A tryptophan on one of the strands of a DUF2750 domain-containing protein from Clostridium marks the site considered here. With it lie further aromatic side chains, a pair of strand histidines and an acidic loop. The binder is a helical miniprotein of 76 residues. All structures and binding effects described here come from computation, and none has been measured.

Target sequence: MQLDEYSMIFSKMLYSAFPEFEQYQQIREYSGLNEAYLIIEIPSPSNKDNVLWISTCDEEITVGFDWYHTHFGYSETDEEDFKIAIDHIREILEEKIAIVIIKKNDSWVRSSIIRDKDLPLLNEDETLDLKSWNGTYFN

Starting binder sequence: QFAPPYERIPKEDRRRIRKAVLLLKEDVEEGREILRDIVRRLVAEDNREALQDIVHRLEAPGGQDDLVAEVQAALR

Structure prediction before any mutation:
Amino acid sequence: MQLDEYSMIFSKMLYSAFPEFEQYQQIREYSGLNEAYLIIEIPSPSNKDNVLWISTCDEEITVGFDWYHTHFGYSETDEEDFKIAIDHIREILEEKIAIVIIKKNDSWVRSSIIRDKDLPLLNEDETLDLKSWNGTYFN
Amino acid sequence: QFAPPYERIPKEDRRRIRKAVLLLKEDVEEGREILRDIVRRLVAEDNREALQDIVHRLEAPGGQDDLVAEVQAALR
């Protein structure tokens, strides 16, 4: 079982930018196909339950941190998507962004990134959880 | 523990969602109909993680505030 071409090309760019990510590589099979996609899961240094995760499933890049994620696969070229995804990962690692998770009755309602320290408004019975890679974004 | 969206959404539905999001970039009403159909099924199945993935997909391209609100209302 080997990575599909999309995943293989992305992995080369990804490991060029973040060589340390290769140790977290997982290869996942597409059901019923002789091809696989890439999964990377890296626990945050500040809280092992906060996982940075990256997927190439379905020829798109998904980047997530805990309950937040976003997708890259809609640019004019794959190379453009790969660069944008890698830049997004870098912003997470450098704490240029943090994650806001909003829940109601312990269930996820929405999540987003934040680039300043202005928190979103909450509706009734909503709670807010703030997460960043090193846990220091809001210090 | 959070499960990645690709583990909770059948492959055929993932393909349909991606097609629909691409159609929405071109302002095509077919894309909206495809997404609403999928959302209705996911709500009936109480598949909250799949609904979360759809919200994240729609917020990235922007301009689909009404669909986002529909899914978020179902998640509340």

In the starting model, the binder's N-terminal loop rests against the target's Trp53. Helix 1 reaches the target's Asp58, Glu59 and Tyr74, while helix 3 runs past its His69, His71 and Trp108. Each variant is made from, and compared with, the best design so far, called the parent. All substitutions are in the binder.

## Variant 1: K25I

In summary, K25I is predicted to be a neutral change. Lys25, in binder helix 1, lies against the target's Tyr74 and hydrogen-bonds to its backbone. Isoleucine keeps the nonpolar contact but cannot form the side-chain bond, which suggests that this bond contributes little. The parent keeps Lys25.

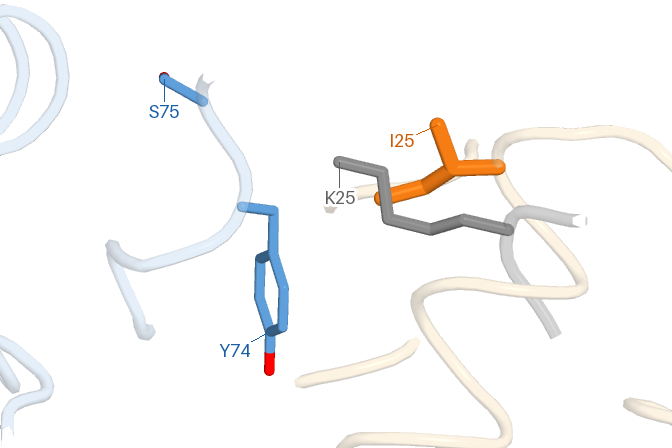
K25I beside the target's Tyr74 and Ser75, with the old side chain in gray, the new one in orange and target residues in blue. Only one of the repeated predictions is pictured each time, with dashes for its possible hydrogen bonds; the text follows the consensus of the predictions, so the two can differ.

## Variant 2: R14Q and V21R

Carrying R14Q and V21R, the binder is expected to attach less firmly. In the parent's helix 1, Arg14 forms a salt bridge with the target's Asp58, and Val21 touches the target's Tyr74. The variant cannot be placed reliably, so its contacts are unknown. Either removing the first charge or crowding the tyrosine with a new one could be responsible. Neither substitution is kept.

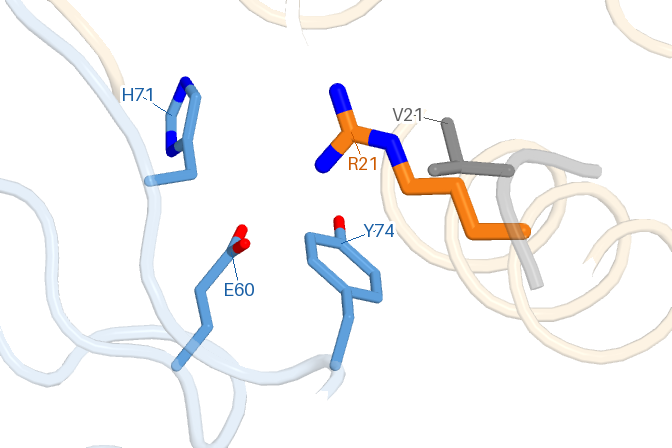
V21R near the target's Glu60, His71 and Tyr74, with the variant laid onto the parent's pose.

## Variant 3: P61F

P61F is predicted to enhance affinity greatly. Pro61, in binder helix 3, has no consistent contact with the target, whereas phenylalanine meets the target's Tyr74. The added ring probably buries more of the tyrosine, and removing a proline may also steady the helix. Elsewhere, the binder's Pro5 gains the target's Trp67, and Tyr6 gains its Trp53 and His71. The salt bridge from the binder's Arg14 disappears, so it seems dispensable. This variant becomes the parent.

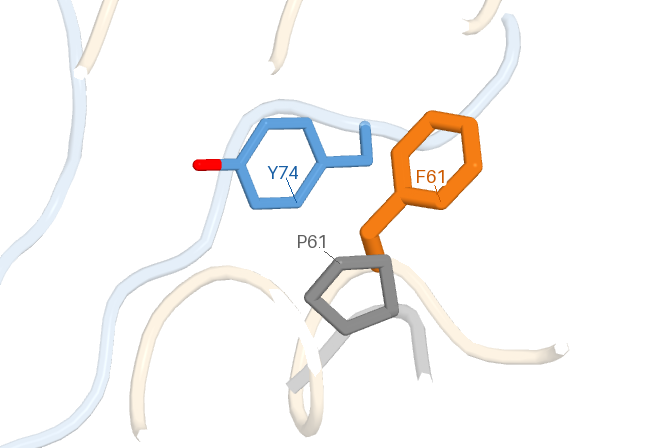
P61F with the target's Tyr74.

## Variant 4: R57E

With R57E, computed affinity falls far below the parent's. Arg57, in binder helix 3, forms a salt bridge with the target's Glu60, lies along His71 and hydrogen-bonds to Tyr74. Glutamate bonds instead to the target's His69 and His71, and the binder shifts position. The likely fault is a negative charge brought toward an acidic loop, which the new hydrogen bonds do not offset. Arg57 stays.

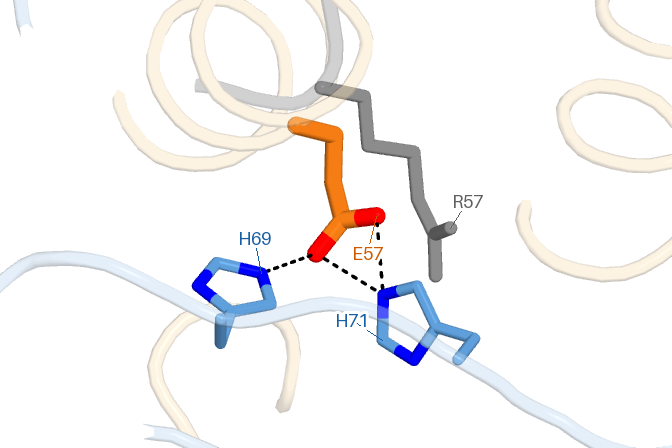
R57E with the target's His69 and His71, the old binder laid onto the new pose.

## Variant 5: F2Q and R48H

The variant with F2Q and R48H appears, in the model, to bind far more strongly than the parent. Phe2, in the binder's N-terminal loop, contacts the target's Val51, Trp53 and Asp66, while glutamine only grazes Trp67. In helix 3, histidine keeps the contact of Arg48 with the target's Trp108 and adds Val109, including a hydrogen bond to its backbone. The binder's Pro5 and Glu49 also settle against that tryptophan. A closer fit around Trp108 may explain the gain, though neither substitution can be credited alone. Both are carried forward.

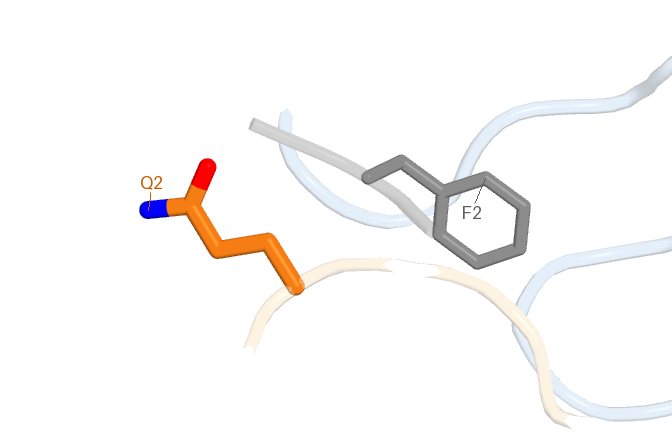
F2Q, with the old binder laid onto the new pose and no target residue close enough to draw.

## Variant 6: H48E and E49R

Together, H48E and E49R amount to a large predicted setback. At binder position 48, glutamate still touches the target's Trp108 but loses Val109 and the backbone hydrogen bond. At position 49, arginine merely brushes the target's Trp67 and Trp108, where glutamate sat against the latter. The binder's Pro5 also leaves Trp108, so the fit around this ring seems to loosen. The parent is retained.

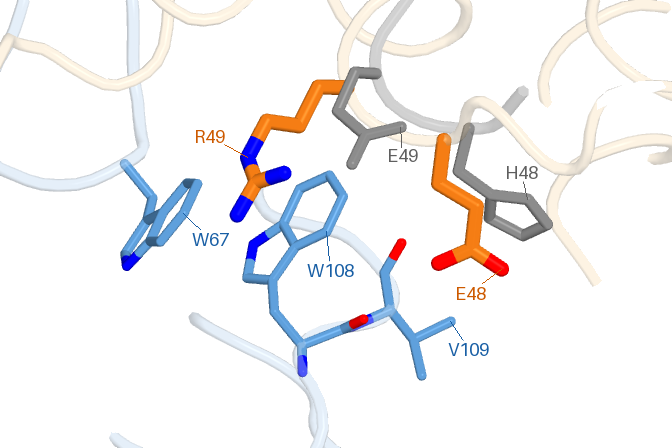
H48E and E49R with the target's Trp67, Trp108 and Val109.

## Variant 7: P5D and L22I

With P5D and L22I, the binder is expected to hold the target far less firmly. In the parent, Pro5 contacts the target's Trp67 and Trp108, and Leu22 in helix 1 contacts its Tyr74. The model finds no dependable placement for the variant. Aspartate is chemically a poor replacement for a nonpolar ring beside tryptophans, but the altered branching of isoleucine could also matter. Both substitutions are dropped.

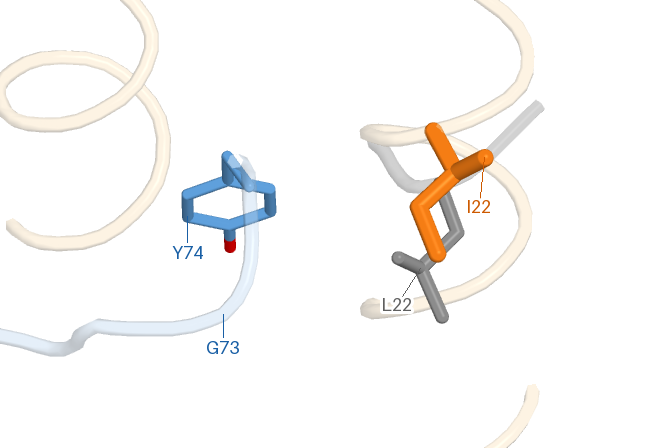
L22I with the target's Gly73 and Tyr74.

## Variant 8: E49N

E49N is predicted to reduce affinity sharply. The binder's Glu49 lies against the target's Trp108, but asparagine scarcely reaches it. The hydrogen bonds from the binder's His48 to the target's Val109, and from the backbone of the binder's Arg76 to the target's Asn123, also vanish. A poorer fit against the tryptophan may thus unsettle other contacts. Glu49 stays.

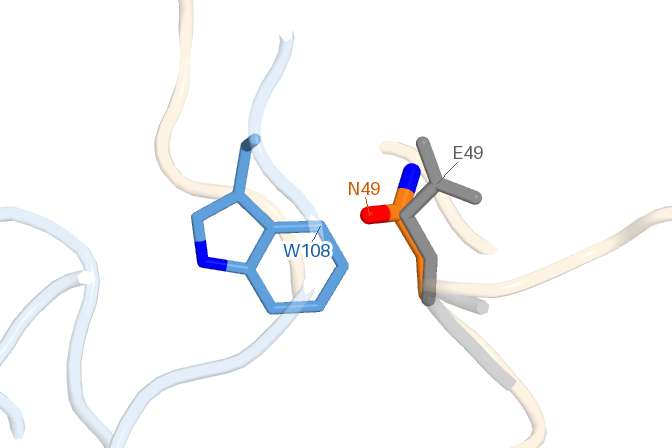
E49N with the target's Trp108.

## Variant 9: A3I and H48S

For A3I with H48S, modelled affinity declines from the parent's. Binder position 3 only skims the target's Trp67, whether it holds alanine or isoleucine. Serine at position 48 loses the target's Val109 and most of the contact with Trp108. Its small size is the more evident explanation, although the pairing leaves this unproven. Neither substitution is kept.

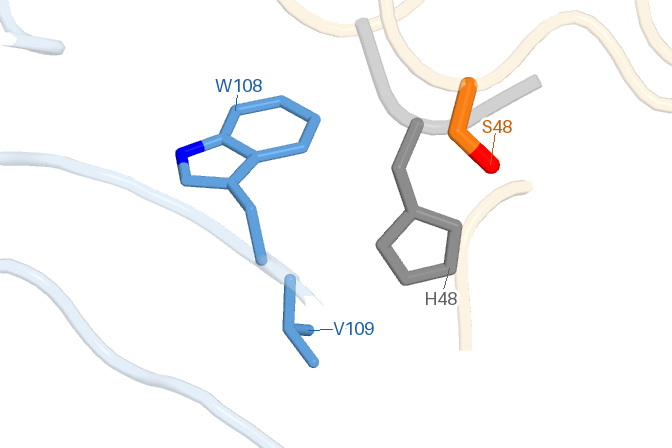
H48S with the target's Trp108 and Val109.

## Variant 10: Q2I and A60W

The variant with Q2I and A60W is computed to bind far less strongly than the parent. Binder position 2 stays peripheral, exchanging a glancing contact with the target's Trp67 for one with Glu41. Ala60, in binder helix 3, sits against the target's Tyr74; tryptophan instead contacts Thr70 and Phe72 and hydrogen-bonds to the threonine. Other hydrogen bonds appear, but the binder's Pro5 loses the target's Trp108 and its Arg76 loses the target's Asn123. The bulky ring may disturb the overall seating. The parent stands.

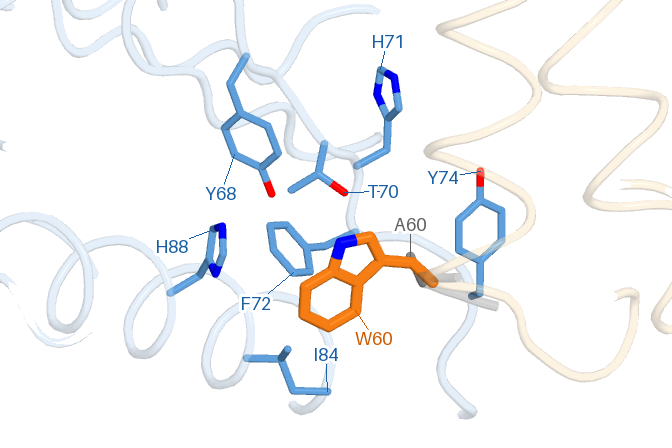
A60W among the target's Tyr68, Thr70, His71, Phe72, Tyr74, Ile84 and His88.

## Variant 11: P5Y and Q52I

The prediction for P5Y with Q52I is a severe setback. Tyrosine at binder position 5 leaves the target's Trp67 and Trp108 for His69. In helix 3, Gln52 contacts the target's Trp108 and Arg110 and hydrogen-bonds to the backbone of Ser111; isoleucine keeps only Trp108. The binder shifts, and its His48 loses the bond to the target's Val109. Either substitution could dislodge it from this strand, and both are discarded.

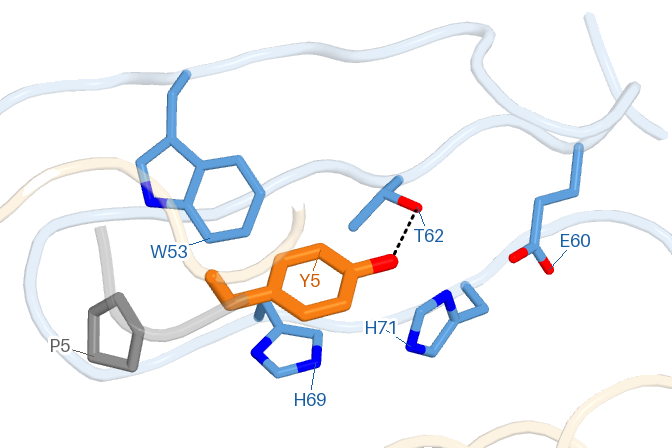
P5Y near the target's Trp53, Glu60, Thr62, His69 and His71, with the old binder laid onto the new pose.

## Variant 12: H56D

Bearing H56D, the binder is expected to attach much less firmly. His56, in binder helix 3, rests against the target's Tyr68 and His69, whereas aspartate makes only faint contact with His69 and Thr70. A carboxylate is costly to remove from water and cannot donate a hydrogen bond to a backbone carbonyl, so it probably gains nothing to replace the lost contacts. The parent is unchanged.

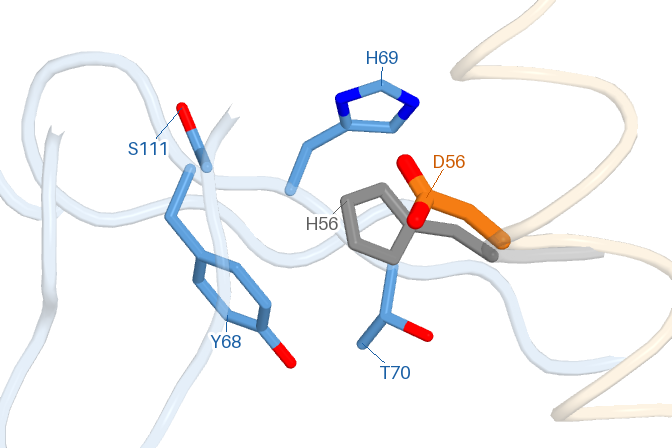
H56D with the target's Tyr68, His69, Thr70 and Ser111.

## Variant 13: E49F and Q52M

E49F and Q52M together are predicted to lower affinity greatly. Phenylalanine at binder position 49 contacts the target's Trp67 instead of Trp108. Methionine at position 52 keeps Trp108 but loses Arg110 and the bond to the Ser111 backbone. The bond from the binder's His48 to the target's Val109 also breaks. Nonpolar bulk seems a poor exchange for these bonds, and neither substitution is adopted.

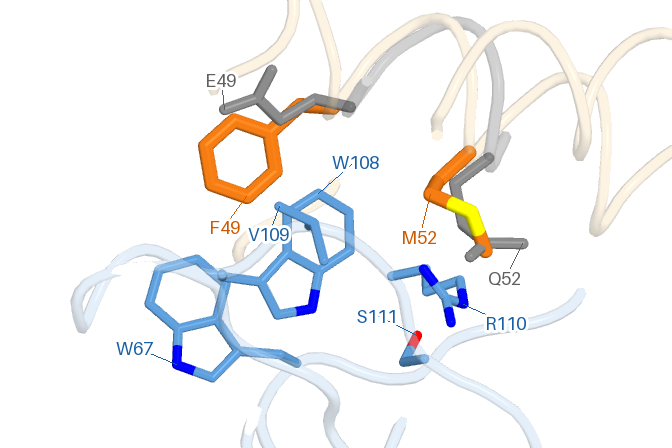
Q52M and E49F with the target's Trp67, Trp108, Val109, Arg110 and Ser111.

## Variant 14: E49P

With E49P, computed affinity shows no real departure from the parent's. Proline keeps the contact with the target's Trp108, and the nearby hydrogen bonds survive. Since proline is uncharged, binder position 49 appears to depend more on fit than on charge, which also accords with the poor contact made by asparagine. The parent keeps Glu49.

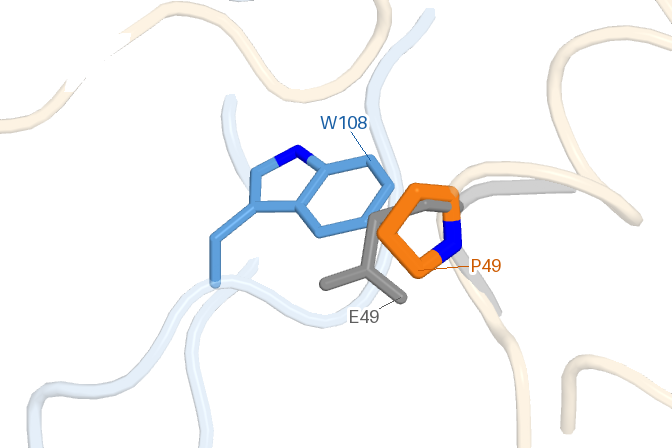
E49P with the target's Trp108.

## Variant 15: P4Y

In the model, the P4Y variant binds far more weakly than the parent. Pro4, in the binder's N-terminal loop, lies on the target's Trp53. Tyrosine keeps this contact, adds the target's Val51 and hydrogen-bonds to Glu41. However, the binder's His48 loses its bond to the target's Val109, and Glu49 loses the target's Trp108. A larger residue and a less rigid loop may buy local contacts at the expense of helix 3. Pro4 stays.

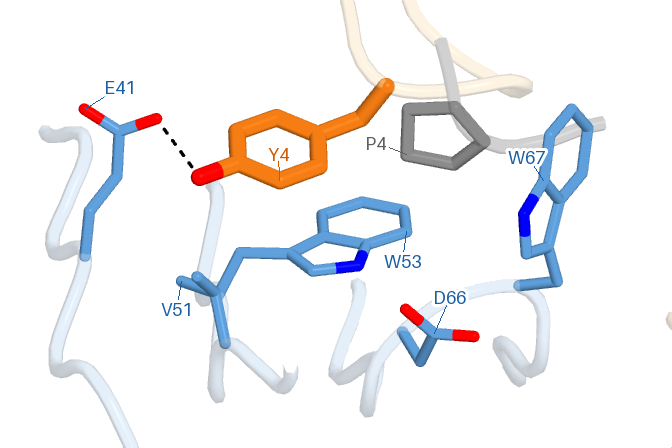
P4Y with the target's Glu41, Val51, Trp53, Asp66 and Trp67.

## Variant 16: H56N

In summary, H56N is a predicted improvement. Asparagine gives up the histidine's packing against the target's Tyr68 and His69 but hydrogen-bonds to the His69 backbone. It resembles aspartate in size, so the contrast with H56D points to the value of a neutral amide that can donate a hydrogen bond. The bond alone is no guarantee, since histidine also forms it in several unsuccessful variants. This variant becomes the parent.

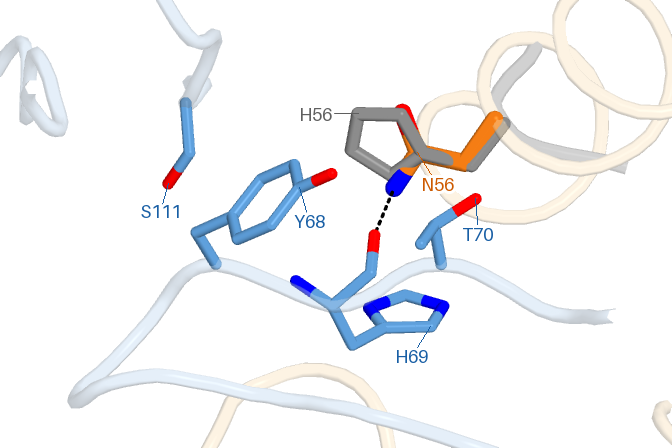
H56N with the target's Tyr68, His69, Thr70 and Ser111.

## Variant 17: A3P

Carrying A3P, the binder is expected to attach about as firmly as the parent. Like alanine, proline in this loop position only brushes the target's Trp67. The side chain probably lies too far toward the edge of the interface to matter much. Ala3 is retained.

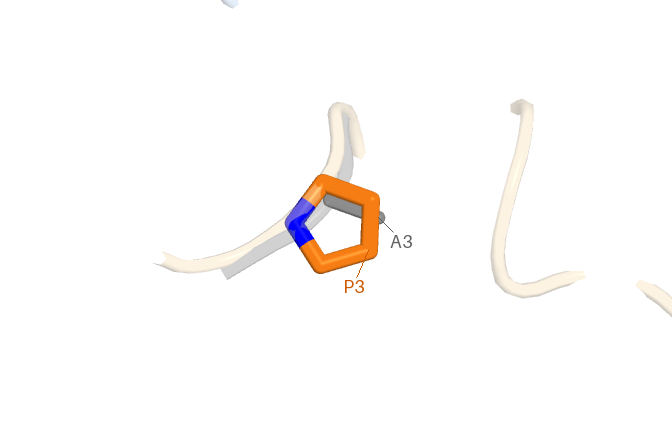
A3P, with no target residue close enough to draw.

## Variant 18: H48R

H48R is predicted to leave affinity essentially unchanged. Arginine now reproduces the histidine's contacts with the target's Trp108 and Val109, including the backbone hydrogen bond, although it approaches the like charge of the target's Arg110. Binder position 48 thus seems to accept either donor. This also cautions against crediting the gain in variant 5 to histidine alone. The parent keeps His48.

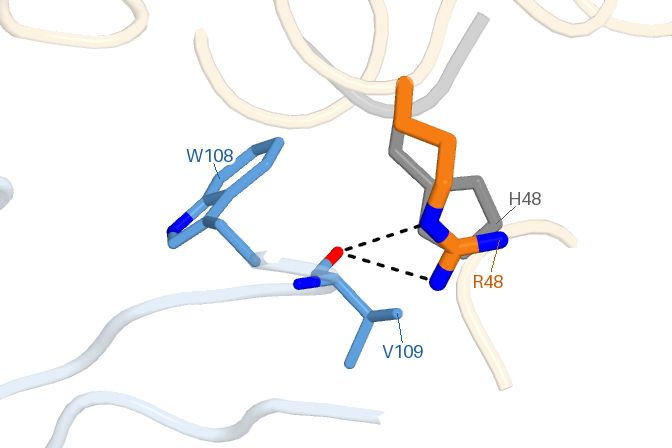
H48R with the target's Trp108 and Val109.

## Variant 19: E49D and L75F

For E49D with L75F, modelled affinity falls below the parent's. Aspartate still touches the target's Trp108, and phenylalanine in binder helix 4, like leucine, only grazes the target's Val109 and Arg110. These contacts do not explain the decline. The clearer change is that the binder's His48 loses both Trp108 and Val109 of the target, though either substitution could cause this. Neither is kept.

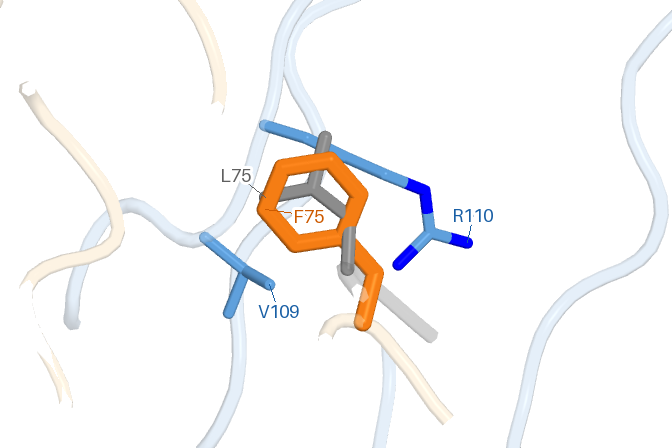
L75F with the target's Val109 and Arg110.

## The final design

The best design is variant 16, which carries F2Q, R48H, H56N and P61F. Its interface is modelled with confidence, and it is predicted to bind far better than the starting design.

Final binder sequence: QQAPPYERIPKEDRRRIRKAVLLLKEDVEEGREILRDIVRRLVAEDNHEALQDIVNRLEAFGGQDDLVAEVQAALR

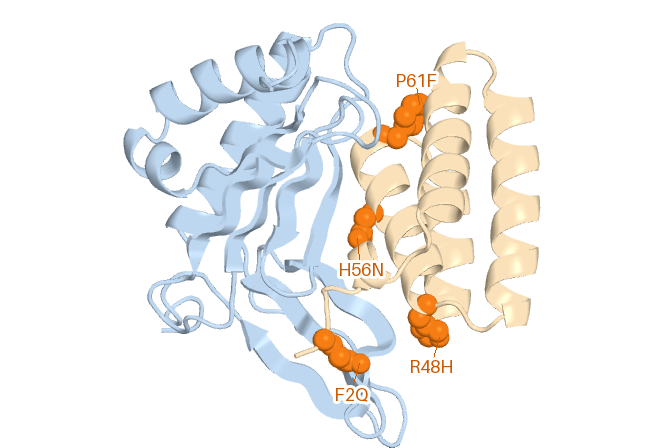
The whole final complex, with the target in pale blue, the binder in pale orange and the side chains that differ from the start as orange spheres.

## What the target asks of a binder

The predictions favor close coverage of the target's aromatic side chains. Its Tyr74 is met by the binder's Val21, Leu22, Ala60 and Phe61, with the phenylalanine giving the largest gain traceable to a single substitution. Its Trp53 and Trp67 are met by the binder's N-terminal loop, where prolines at positions 4 and 5 are favored. Its Trp108 is surrounded by the binder's Pro5, His48, Glu49 and Gln52, and proline also suits position 49.

Along helix 3, the models favor side chains that hydrogen-bond to the target's backbone: histidine or arginine at 48 for Val109, glutamine at 52 for Ser111, and asparagine at 56 for His69. The binder's Asp53 bonds to the target's histidines, while its Arg18 and Arg57 pair with the target's Glu60. Binder positions 3 and 25 tolerate the single substitutions tried.

The predictions disfavor acidic residues at binder positions 56 and 57, tyrosine at 4 and asparagine at 49. With less certainty, because these substitutions come in pairs, they also disfavor replacing Pro5, placing nonpolar residues at 52, serine or glutamate at 48, or tryptophan at 60. Above all, they warn against new contacts that come at the cost of the fit around the target's Trp108 and Val109.